Designing a nanobody against a phage tail assembly chaperone

How does a protein grip a surface that mixes aromatic rings with acids, bases and amides? Rings favor close company away from water, while polar groups need new partners for any water they give up. That was the problem posed by this site on a phage tail assembly chaperone from Eikenella corrodens. Nothing was tested at the bench: all structures and effects on binding were predicted by a model.

The target sequence: MAEAERQARRYFKLHKPIKDREQSKWDALEQIYQQTGIRKPDLDNPPVIPPAVTHVWAWFFELNRARQSGMGLNPLSWGEIDAYCRLTGQRMQRWELNLLVIFDTAFLDVMQKDETEVKEGLDNAETDV

The starting nanobody: QVQLVETGGGLVQAGGSLRLSCAASGRTISSYDMAWFRQAPGTEREFVALITFVDLTYYADSVKGRFVISRDNDKNMAYLQMNSLKSEDTAIYYCGALYPFFTGLPFEPSGYKYWGQGTQVTVSS

Here is the predicted structure of the unmutated complex.
Amino acid sequence: MAEAERQARRYFKLHKPIKDREQSKWDALEQIYQQTGIRKPDLDNPPVIPPAVTHVWAWFFELNRARQSGMGLNPLSWGEIDAYCRLTGQRMQRWELNLLVIFDTAFLDVMQKDETEVKEGLDNAETDV
Amino acid sequence: QVQLVETGGGLVQAGGSLRLSCAASGRTISSYDMAWFRQAPGTEREFVALITFVDLTYYADSVKGRFVISRDNDKNMAYLQMNSLKSEDTAIYYCGALYPFFTGLPFEPSGYKYWGQGTQVTVSS
């Protein structure tokens, strides 16, 4: 749980769009590599979701696609999660649901802090473990 | 920037098989959803198959059980194995890449920013 959450937060911080644009911190790291040959640490050691829980990671992104474009960022609802399970035939155990909520919380935390963290640089040291 | 190049198209008899390949360059595809779409003359580009960055697969109803999408992140490749081909499968086949963090529309052509040039598949009876 804690390792998966830590890697999910790393992923979200690296890949979130800057000011609703096409570029992320990850894109900037790749550009530095292409221009200089230097692989910064996060490019050389990218976030890796533990294999045992990659199915929950996949479920999060499928649900996130349907989170409603153009509306405020709200937590994934139990109704949305239930509909996903019924339409896809997925069965979720309680620990998987708990982890899904942890991923969603991490996503919302990262997305809601974007203005402040952009001004302070892309490598924010505030990592919850 | 992701550059995509499709290969493996050609002429095949009905009931035959083809394997399409999509070579990616510019970035690794490990964080991308990869999809195949197709377009027959006088039609819109239509969804064929999707493999997500975590290897979940989805298929159009018309190809389920006959086509298999796969990926090889080490080779930066996506594939479409097409079996039991029918004349209705005749089309130009396009590989597309979608970065899922942006919450695009993976079953719609408009959700994809990166496309290859396409490869022709022709199924004769």
């Amino acid at each position: 749980m804690a390792e998966a959450e830590r890697q999910a937060r790393r992923y979200f911080k690296l890949h979130k769009p800057i000011k609703d644009r096409e570029q992320s911190k990850w894109d900037a790291l790749e550009q530095i590599y292409q221009q200089t040959g230097i692989r910064k640490p996060d490019l050389d050691n990218p976030p890796v979701i533990p294999p045992a829980v990659t199915h929950v990671w996949a479920w999060f992104f499928e649900l996130n696609r349907a989170r409603q474009s153009g509306m405020g960022l709200n937590p994934l609802s139990w109704g949305e999660i239930d509909a996903y399970c019924r339409l896809t035939g997925q069965r979720m155990q309680r620990w998987e649901l708990n982890l899904l909520v942890i991923f969603d919380t991490a996503f919302l935390d990262v997305m809601q802090k974007d203005e402040t963290e952009v001004k302070e640089g892309l490598d924010n040291a505030e990592t919850d473990v | 920037q992701v550059q995509l190049v499709e290969t493996g198209g050609g002429l095949v008899q009905a009931g035959g098989s083809l394997r399409l390949s999509c070579a990616a360059s510019g970035r690794t595809i490990s964080s991308y959803d990869m999809a195949w779409f197709r377009q027959a003359p006088g039609t819109e580009r239509e969804f064929v198959a999707l493999i997500t960055f975590v290897d979940l697969t989805y298929y159009a109803d018309s190809v389920k059980g006959r086509f298999v999408i796969s990926r090889d992140n080490d080779k930066n490749m996506a594939y479409l194995q097409m079996n039991s081909l029918k004349s209705e499968d005749t089309a130009i086949y396009y590989c597309g890449a979608l970065y899922p963090f942006f919450t695009g529309l993976p079953f719609e052509p408009s959700g994809y920013k990166y496309w290859g040039q396409g490869t022709q598949v022709t199924v004769s009876s």

Residues are numbered sequentially along each chain, without an antibody numbering scheme. Each trial altered the incumbent, the best design up to that point, and every substitution was in the binder.

Trial 1. S31H+T103G changed CDR1 and CDR3. The starting design could not be placed reliably on the target, so neither old residue had known partners. The variant was predicted to outperform it and became the incumbent. His31 hydrogen-bonded to target Tyr11 and lay against Tyr11, His15 and Trp26, while Gly103 made no lasting contact. A polar ring plausibly suited this aromatic patch, but neither substitution could be credited alone.

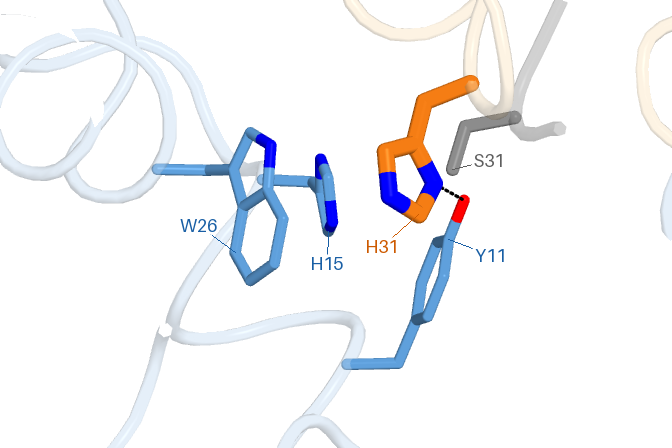
S31H beside target Tyr11, His15 and Trp26, with the old side chain in gray, the new one in orange and target residues in blue. Each close-up shows one of several predicted models, with close polar atoms joined by dashes; a bond that most other predictions lack is treated as absent in the text.

Trial 2. L56T replaced a CDR2 leucine that rested against target Glu62. After the substitution, predicted affinity was higher, and Thr56 was kept. It still met Glu62, although binder Phe101 lost touch with target Phe107. A small polar side chain may have been a better neighbor for a carboxylate, though no new hydrogen bond appeared.

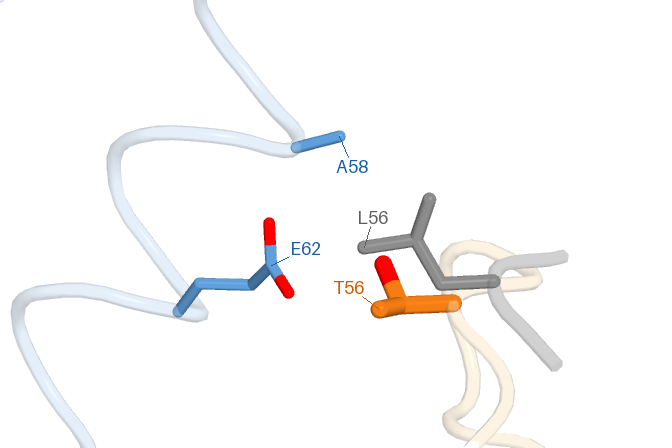
L56T with target Ala58 and Glu62.

Trial 3. Y99K replaced a CDR3 tyrosine that lay against target His15 and Ser24 and hydrogen-bonded to both. With this change, binding was expected to be poorer, so the incumbent stayed. Lys99 formed a salt bridge with target Asp27, but binder Phe102 left target Glu22 and Gln23. The ion pair apparently could not repay the loss of the tyrosine's contacts.

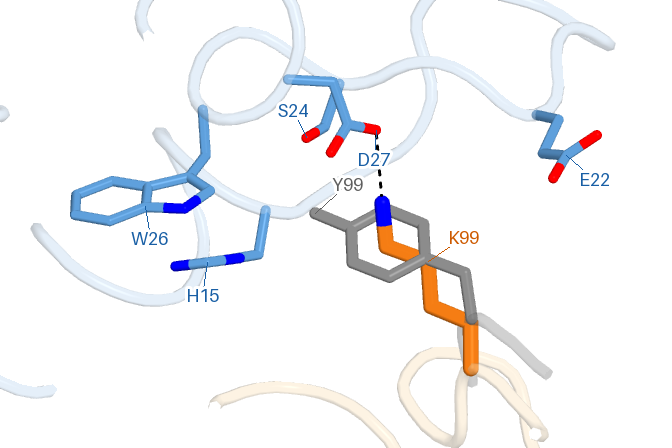
Y99K with target His15, Glu22, Ser24, Trp26 and Asp27.

Trial 4. Y99L put leucine in place of the same tyrosine, the partner of target His15 and Ser24. Following this substitution, the binder was predicted to bind far more weakly, and it was set aside. Leu99 found no stable partner, and binder Phe102 slipped off target Gln23 and Ser24. Hydrophobic bulk seemed a poor substitute for a hydrogen-bonding ring.

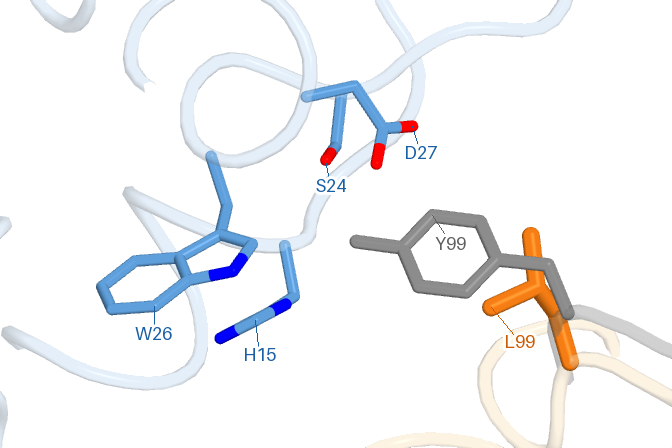
Y99L with target His15, Ser24, Trp26 and Asp27.

Trial 5. T52V exchanged a hydroxyl for a methyl on a CDR2 residue that only grazed target Arg65. It greatly weakened predicted binding and was discarded. Val52 grazed Arg65 too, so the local contact explained little. Elsewhere, binder Tyr99 lost target Ser24, and binder Phe101 traded target Tyr11 for Pro17, Phe107 and Met111. The hydroxyl may have helped to position the loops.

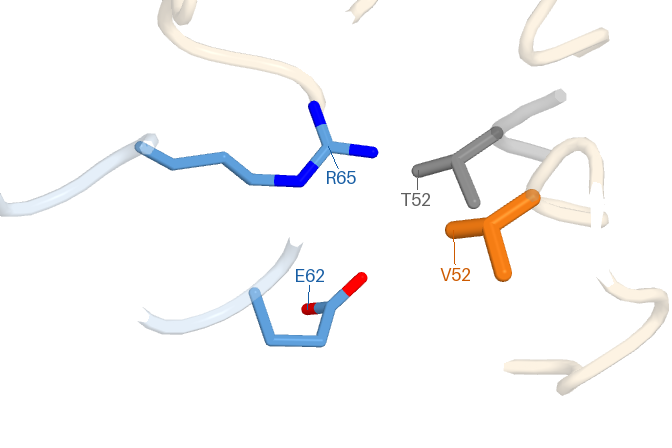
T52V with target Glu62 and Arg65.

Trial 6. F102I+P106L altered CDR3, where Phe102 covered target Pro17, Glu22, Gln23 and Ser24, and Pro106 leaned on target Arg65. With both in place, modelled binding was much weaker than the incumbent's, and neither was retained. Leu106 still reached Arg65, but Ile102 had no persistent contact. Losing the ring was a plausible cause, although removing the proline could also have reshaped the loop.

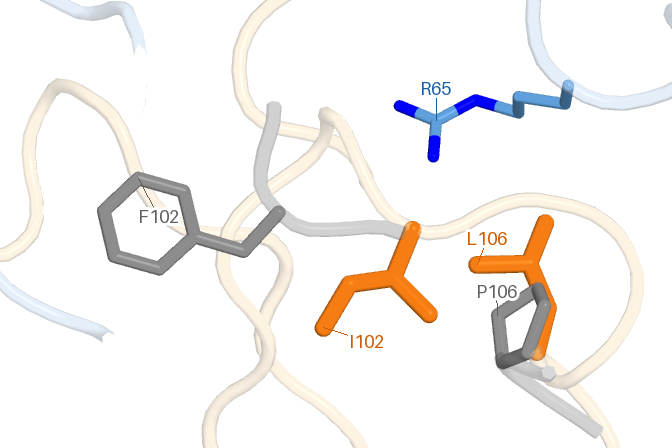
F102I+P106L near target Arg65, with the old binder overlaid on the new pose.

Trial 7. F53L replaced a CDR2 ring that sat against target Tyr11 and Phe61. The resulting binder fell far short of the incumbent in predicted binding and was dropped. Leu53 kept only Phe61, and binder Tyr99 and Phe102 both lost target Ser24. Leucine probably lacked the reach and flat face to span the target's rings.

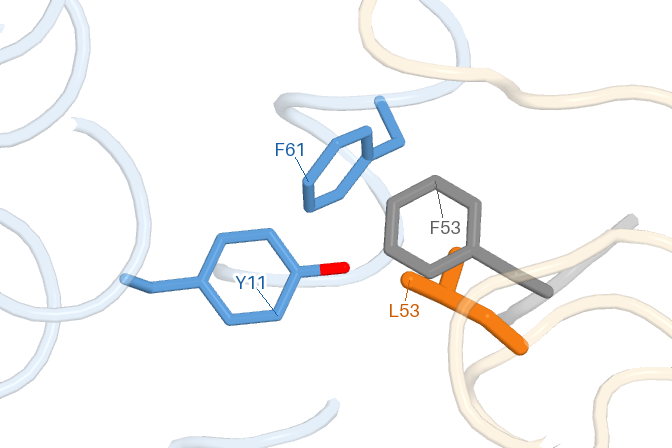
F53L with target Tyr11 and Phe61.

Trial 8. Y99R+F102Q replaced the CDR3 rings that met target His15 and Ser24, and Pro17 and Glu22 through Ser24, respectively. After these substitutions, computed affinity was lower, and the incumbent stood. Arg99 paired with target Asp27, while Gln102 settled on nothing. A salt bridge again seemed insufficient, though the cost could not be divided between the positions.

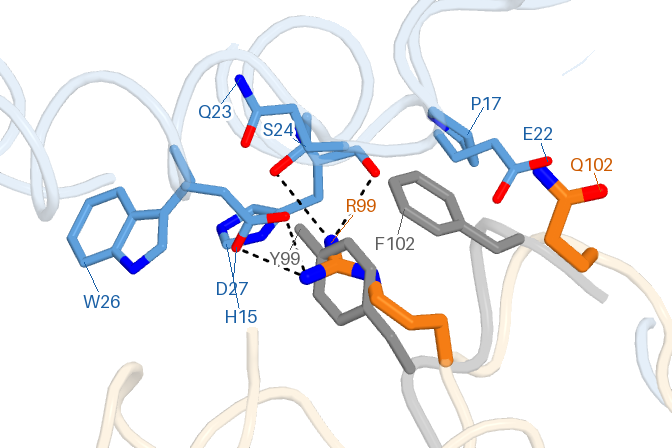
Y99R+F102Q with target His15, Pro17, Glu22, Gln23, Ser24, Trp26 and Asp27.

Trial 9. P100G replaced a CDR3 proline that had no regular contact with the target. With glycine there, binding was expected to be far better, and this design became the incumbent. Gly100 made no regular contact either, but neighboring Phe101 gained target Phe107 and Met111. Glycine allows backbone angles that proline forbids, and may have let the loop seat its rings more comfortably. The added contacts were unlikely to be the whole explanation, since they had also appeared with T52V.

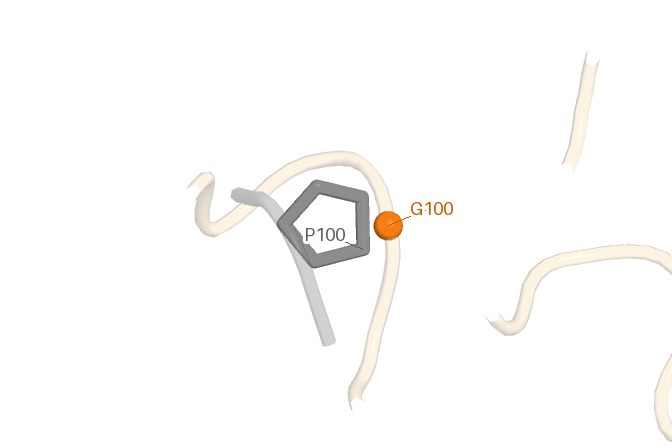
P100G, with no target residue near enough to be drawn.

Trial 10. Y32K changed a CDR1 tyrosine that just brushed target Asp27. Following the change, the binder was predicted to bind much more weakly, and Tyr32 stayed. The variant could no longer be placed reliably on the target. So faint a contact did not explain this; the ring may have supported the binder's own loops.

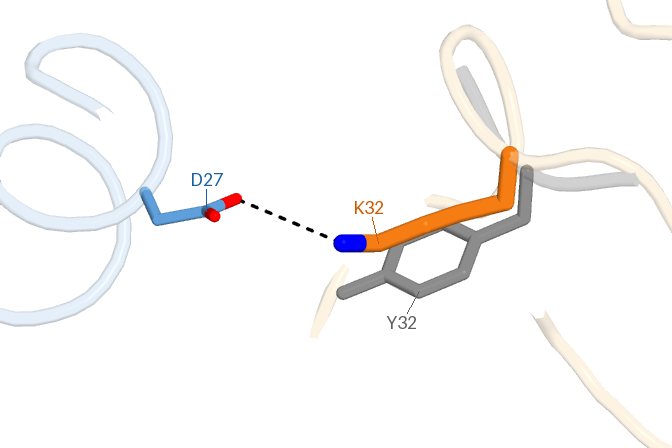
Y32K with target Asp27.

Trial 11. Y99K was tried again, now beside Gly100, with the tyrosine still bonded to target His15 and Ser24. It sharply weakened modelled binding and was rejected. Lys99 again paired with target Asp27, while binder Arg27 lost target Gln31 and Gln34, and binder Phe102 lost target Glu22. The more flexible loop apparently still depended on its tyrosine.

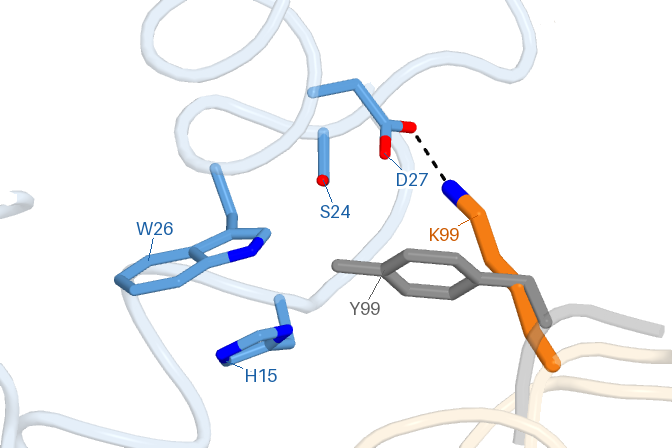
Y99K with target His15, Ser24, Trp26 and Asp27.

Trial 12. F102E put an acid in place of the ring covering target Pro17 and Glu22 through Ser24. With it in place, predicted binding was weaker than the incumbent's, so it was not kept. Glu102 only skimmed Glu22, and binder Phe101 lost target Tyr11. The ring's broad contact was gone, and repulsion between the glutamates may have added to the cost.

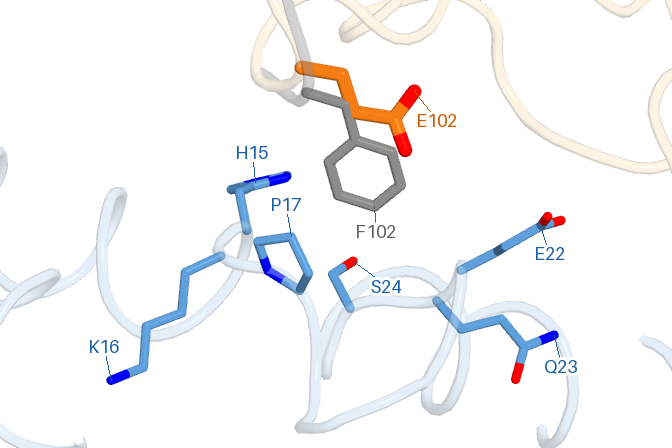
F102E with target His15, Lys16, Pro17, Glu22, Gln23 and Ser24.

Trial 13. F101I replaced the CDR3 ring nestled among target Tyr11, Phe12, His15, Lys16, Pro17, Phe61, Phe107 and Met111. This binder was predicted to underperform the incumbent by a wide margin and was discarded. Ile101 retained only Tyr11, His15 and Phe61. Binder Phe102 picked up target His15, Lys16 and Phe107, but that apparently could not make up for an underfilled pocket.

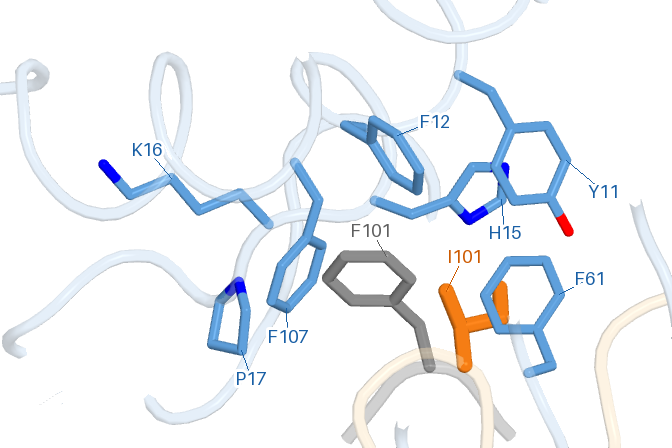
F101I with target Tyr11, Phe12, His15, Lys16, Pro17, Phe61 and Phe107.

Trial 14. F102L offered an aliphatic side chain where the ring lay across target Pro17 and Glu22 through Ser24. After the substitution, predicted affinity was far lower, and Phe102 remained. Leu102 touched target Pro17 and Phe107, abandoning the polar stretch, and binder Tyr99 no longer rested on Ser24. As both leucine and glutamate had lost ground, the ring's shape probably mattered more than hydrophobicity alone.

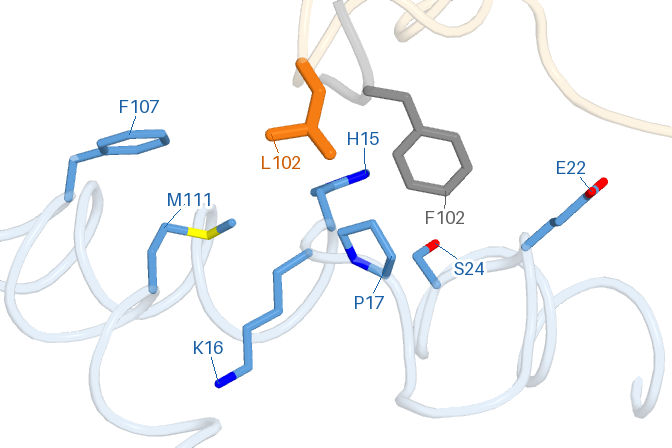
F102L with target His15, Lys16, Pro17, Glu22, Ser24, Phe107 and Met111.

Trial 15. Y99I placed a branched side chain where tyrosine bonded to target His15 and Ser24. With this change, binding was expected to be far poorer, and the incumbent held. Ile99 touched only His15, and the binder shifted on the target. CDR1 gained some polar contacts but lost hydrogen bonds to target Glu30 and Gln34, suggesting that the tyrosine helped to fix the whole orientation.

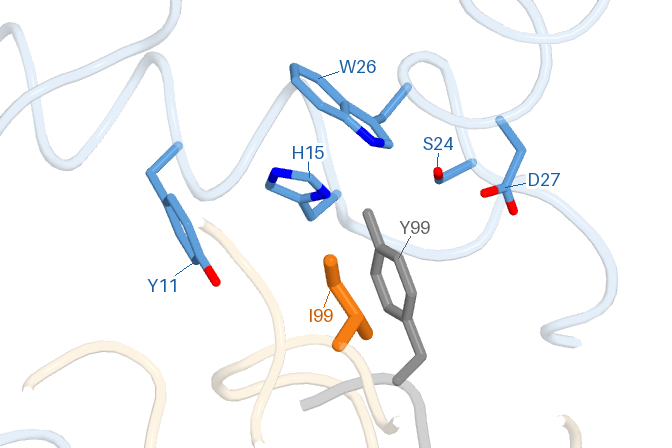
Y99I with target Tyr11, His15, Ser24, Trp26 and Asp27.

Trial 16. R27P replaced a CDR1 arginine that ran along target Asp27, Glu30 and Gln31, forming a salt bridge with Asp27 and a hydrogen bond with Gln34. Following the substitution, the binder was predicted to bind more weakly, and Arg27 stayed. Pro27 made only glancing contact with Glu30, presumably lacking the length and charge to engage this acidic helix.

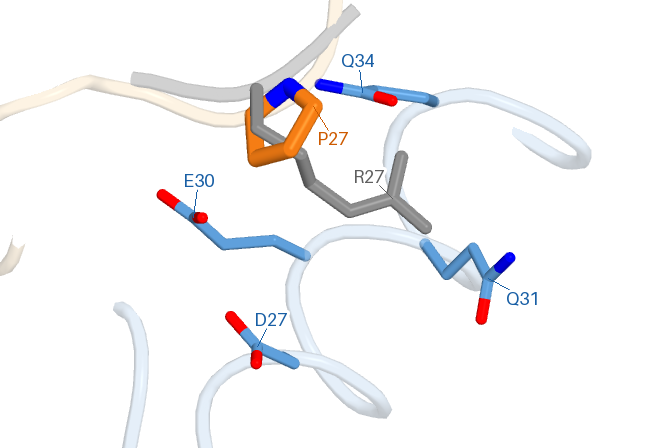
R27P with target Asp27, Glu30, Gln31 and Gln34.

Trial 17. F102E+G103Q changed the ring on target Pro17 and Glu22 through Ser24, along with a glycine at the edge of target Arg65. The pair greatly weakened computed binding and was rejected. The backbone of Glu102 hydrogen-bonded to Arg65, and Gln103 met target Asn64 and Arg67, while binder Arg27 lost target Glu30, Gln31 and Gln34. CDR3 seemed to have moved to a less useful patch. The setback exceeded that of F102E alone, hinting that Gln103 added to it.

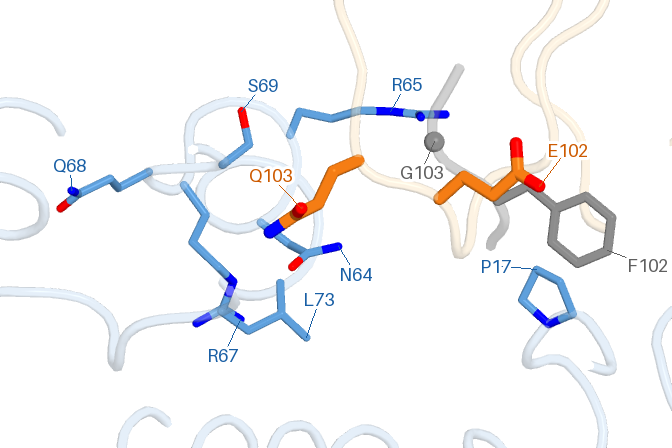
F102E+G103Q with target Pro17, Asn64, Arg65, Arg67, Gln68, Ser69 and Leu73.

Trial 18. Y99F removed just the hydroxyl from the tyrosine bonded to target His15 and Ser24. With phenylalanine in place, predicted binding was far weaker than the incumbent's, and the tyrosine was retained. Phe99 still lay against His15, but its hydrogen bonds and Ser24 contact were gone, and the binder shifted. This was the clearest sign that the hydroxyl itself mattered.

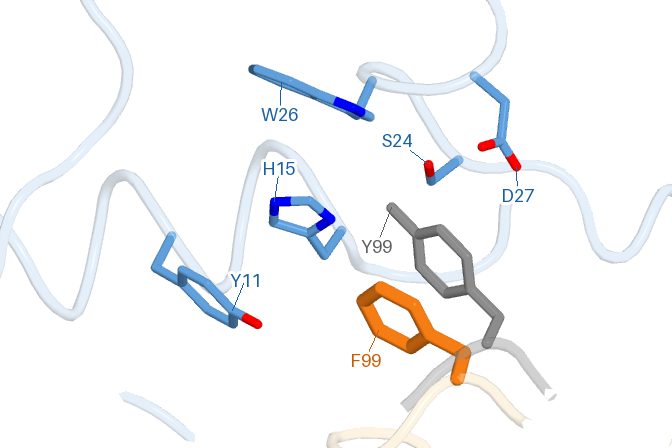
Y99F with target Tyr11, His15, Ser24, Trp26 and Asp27.

The best design overall came from trial 9 and carried S31H+L56T+P100G+T103G. It was predicted to bind far better than the starting nanobody, with a confidently modelled interface.

Its sequence: QVQLVETGGGLVQAGGSLRLSCAASGRTISHYDMAWFRQAPGTEREFVALITFVDTTYYADSVKGRFVISRDNDKNMAYLQMNSLKSEDTAIYYCGALYGFFGGLPFEPSGYKYWGQGTQVTVSS

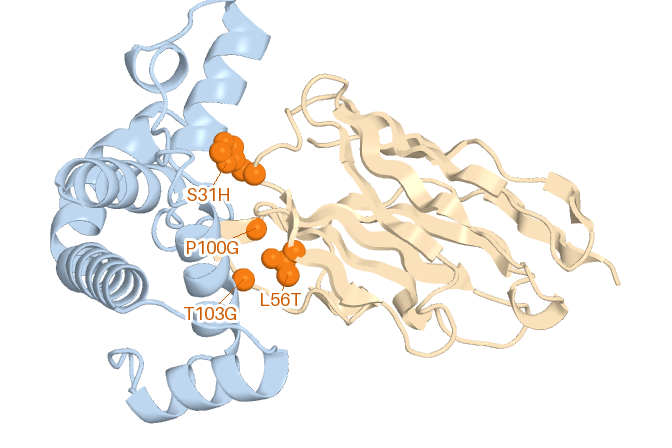
The whole final complex, with the target in pale blue, the binder in pale orange and side chains that differ from the start as orange spheres.

What did this target want? The predictions favored an aromatic core on the binder: Phe101 filling the pocket lined by target Tyr11, Phe12, Phe61, Phe107 and Met111, Phe53 spanning Tyr11 and Phe61, and Phe102 covering Pro17 and Glu22 through Ser24. They favored tyrosine at binder position 99, bonding to target His15 and Ser24, and a flexible glycine at 100. His31 and Gly103 were favored as a pair.

Around that core, the models preferred a long, positive Arg27 facing target Asp27 and Gln34, and a small, polar Thr56 beside target Glu62. Binder Asp33 and Lys113 also formed salt bridges with target Arg65 and Glu22, respectively, though neither was varied. The predictions argued against trading the core rings for aliphatic or charged side chains, even to gain a salt bridge, against removing the Tyr99 hydroxyl, and against assuming that binder Tyr32 and Thr52 were dispensable because they hardly met the target.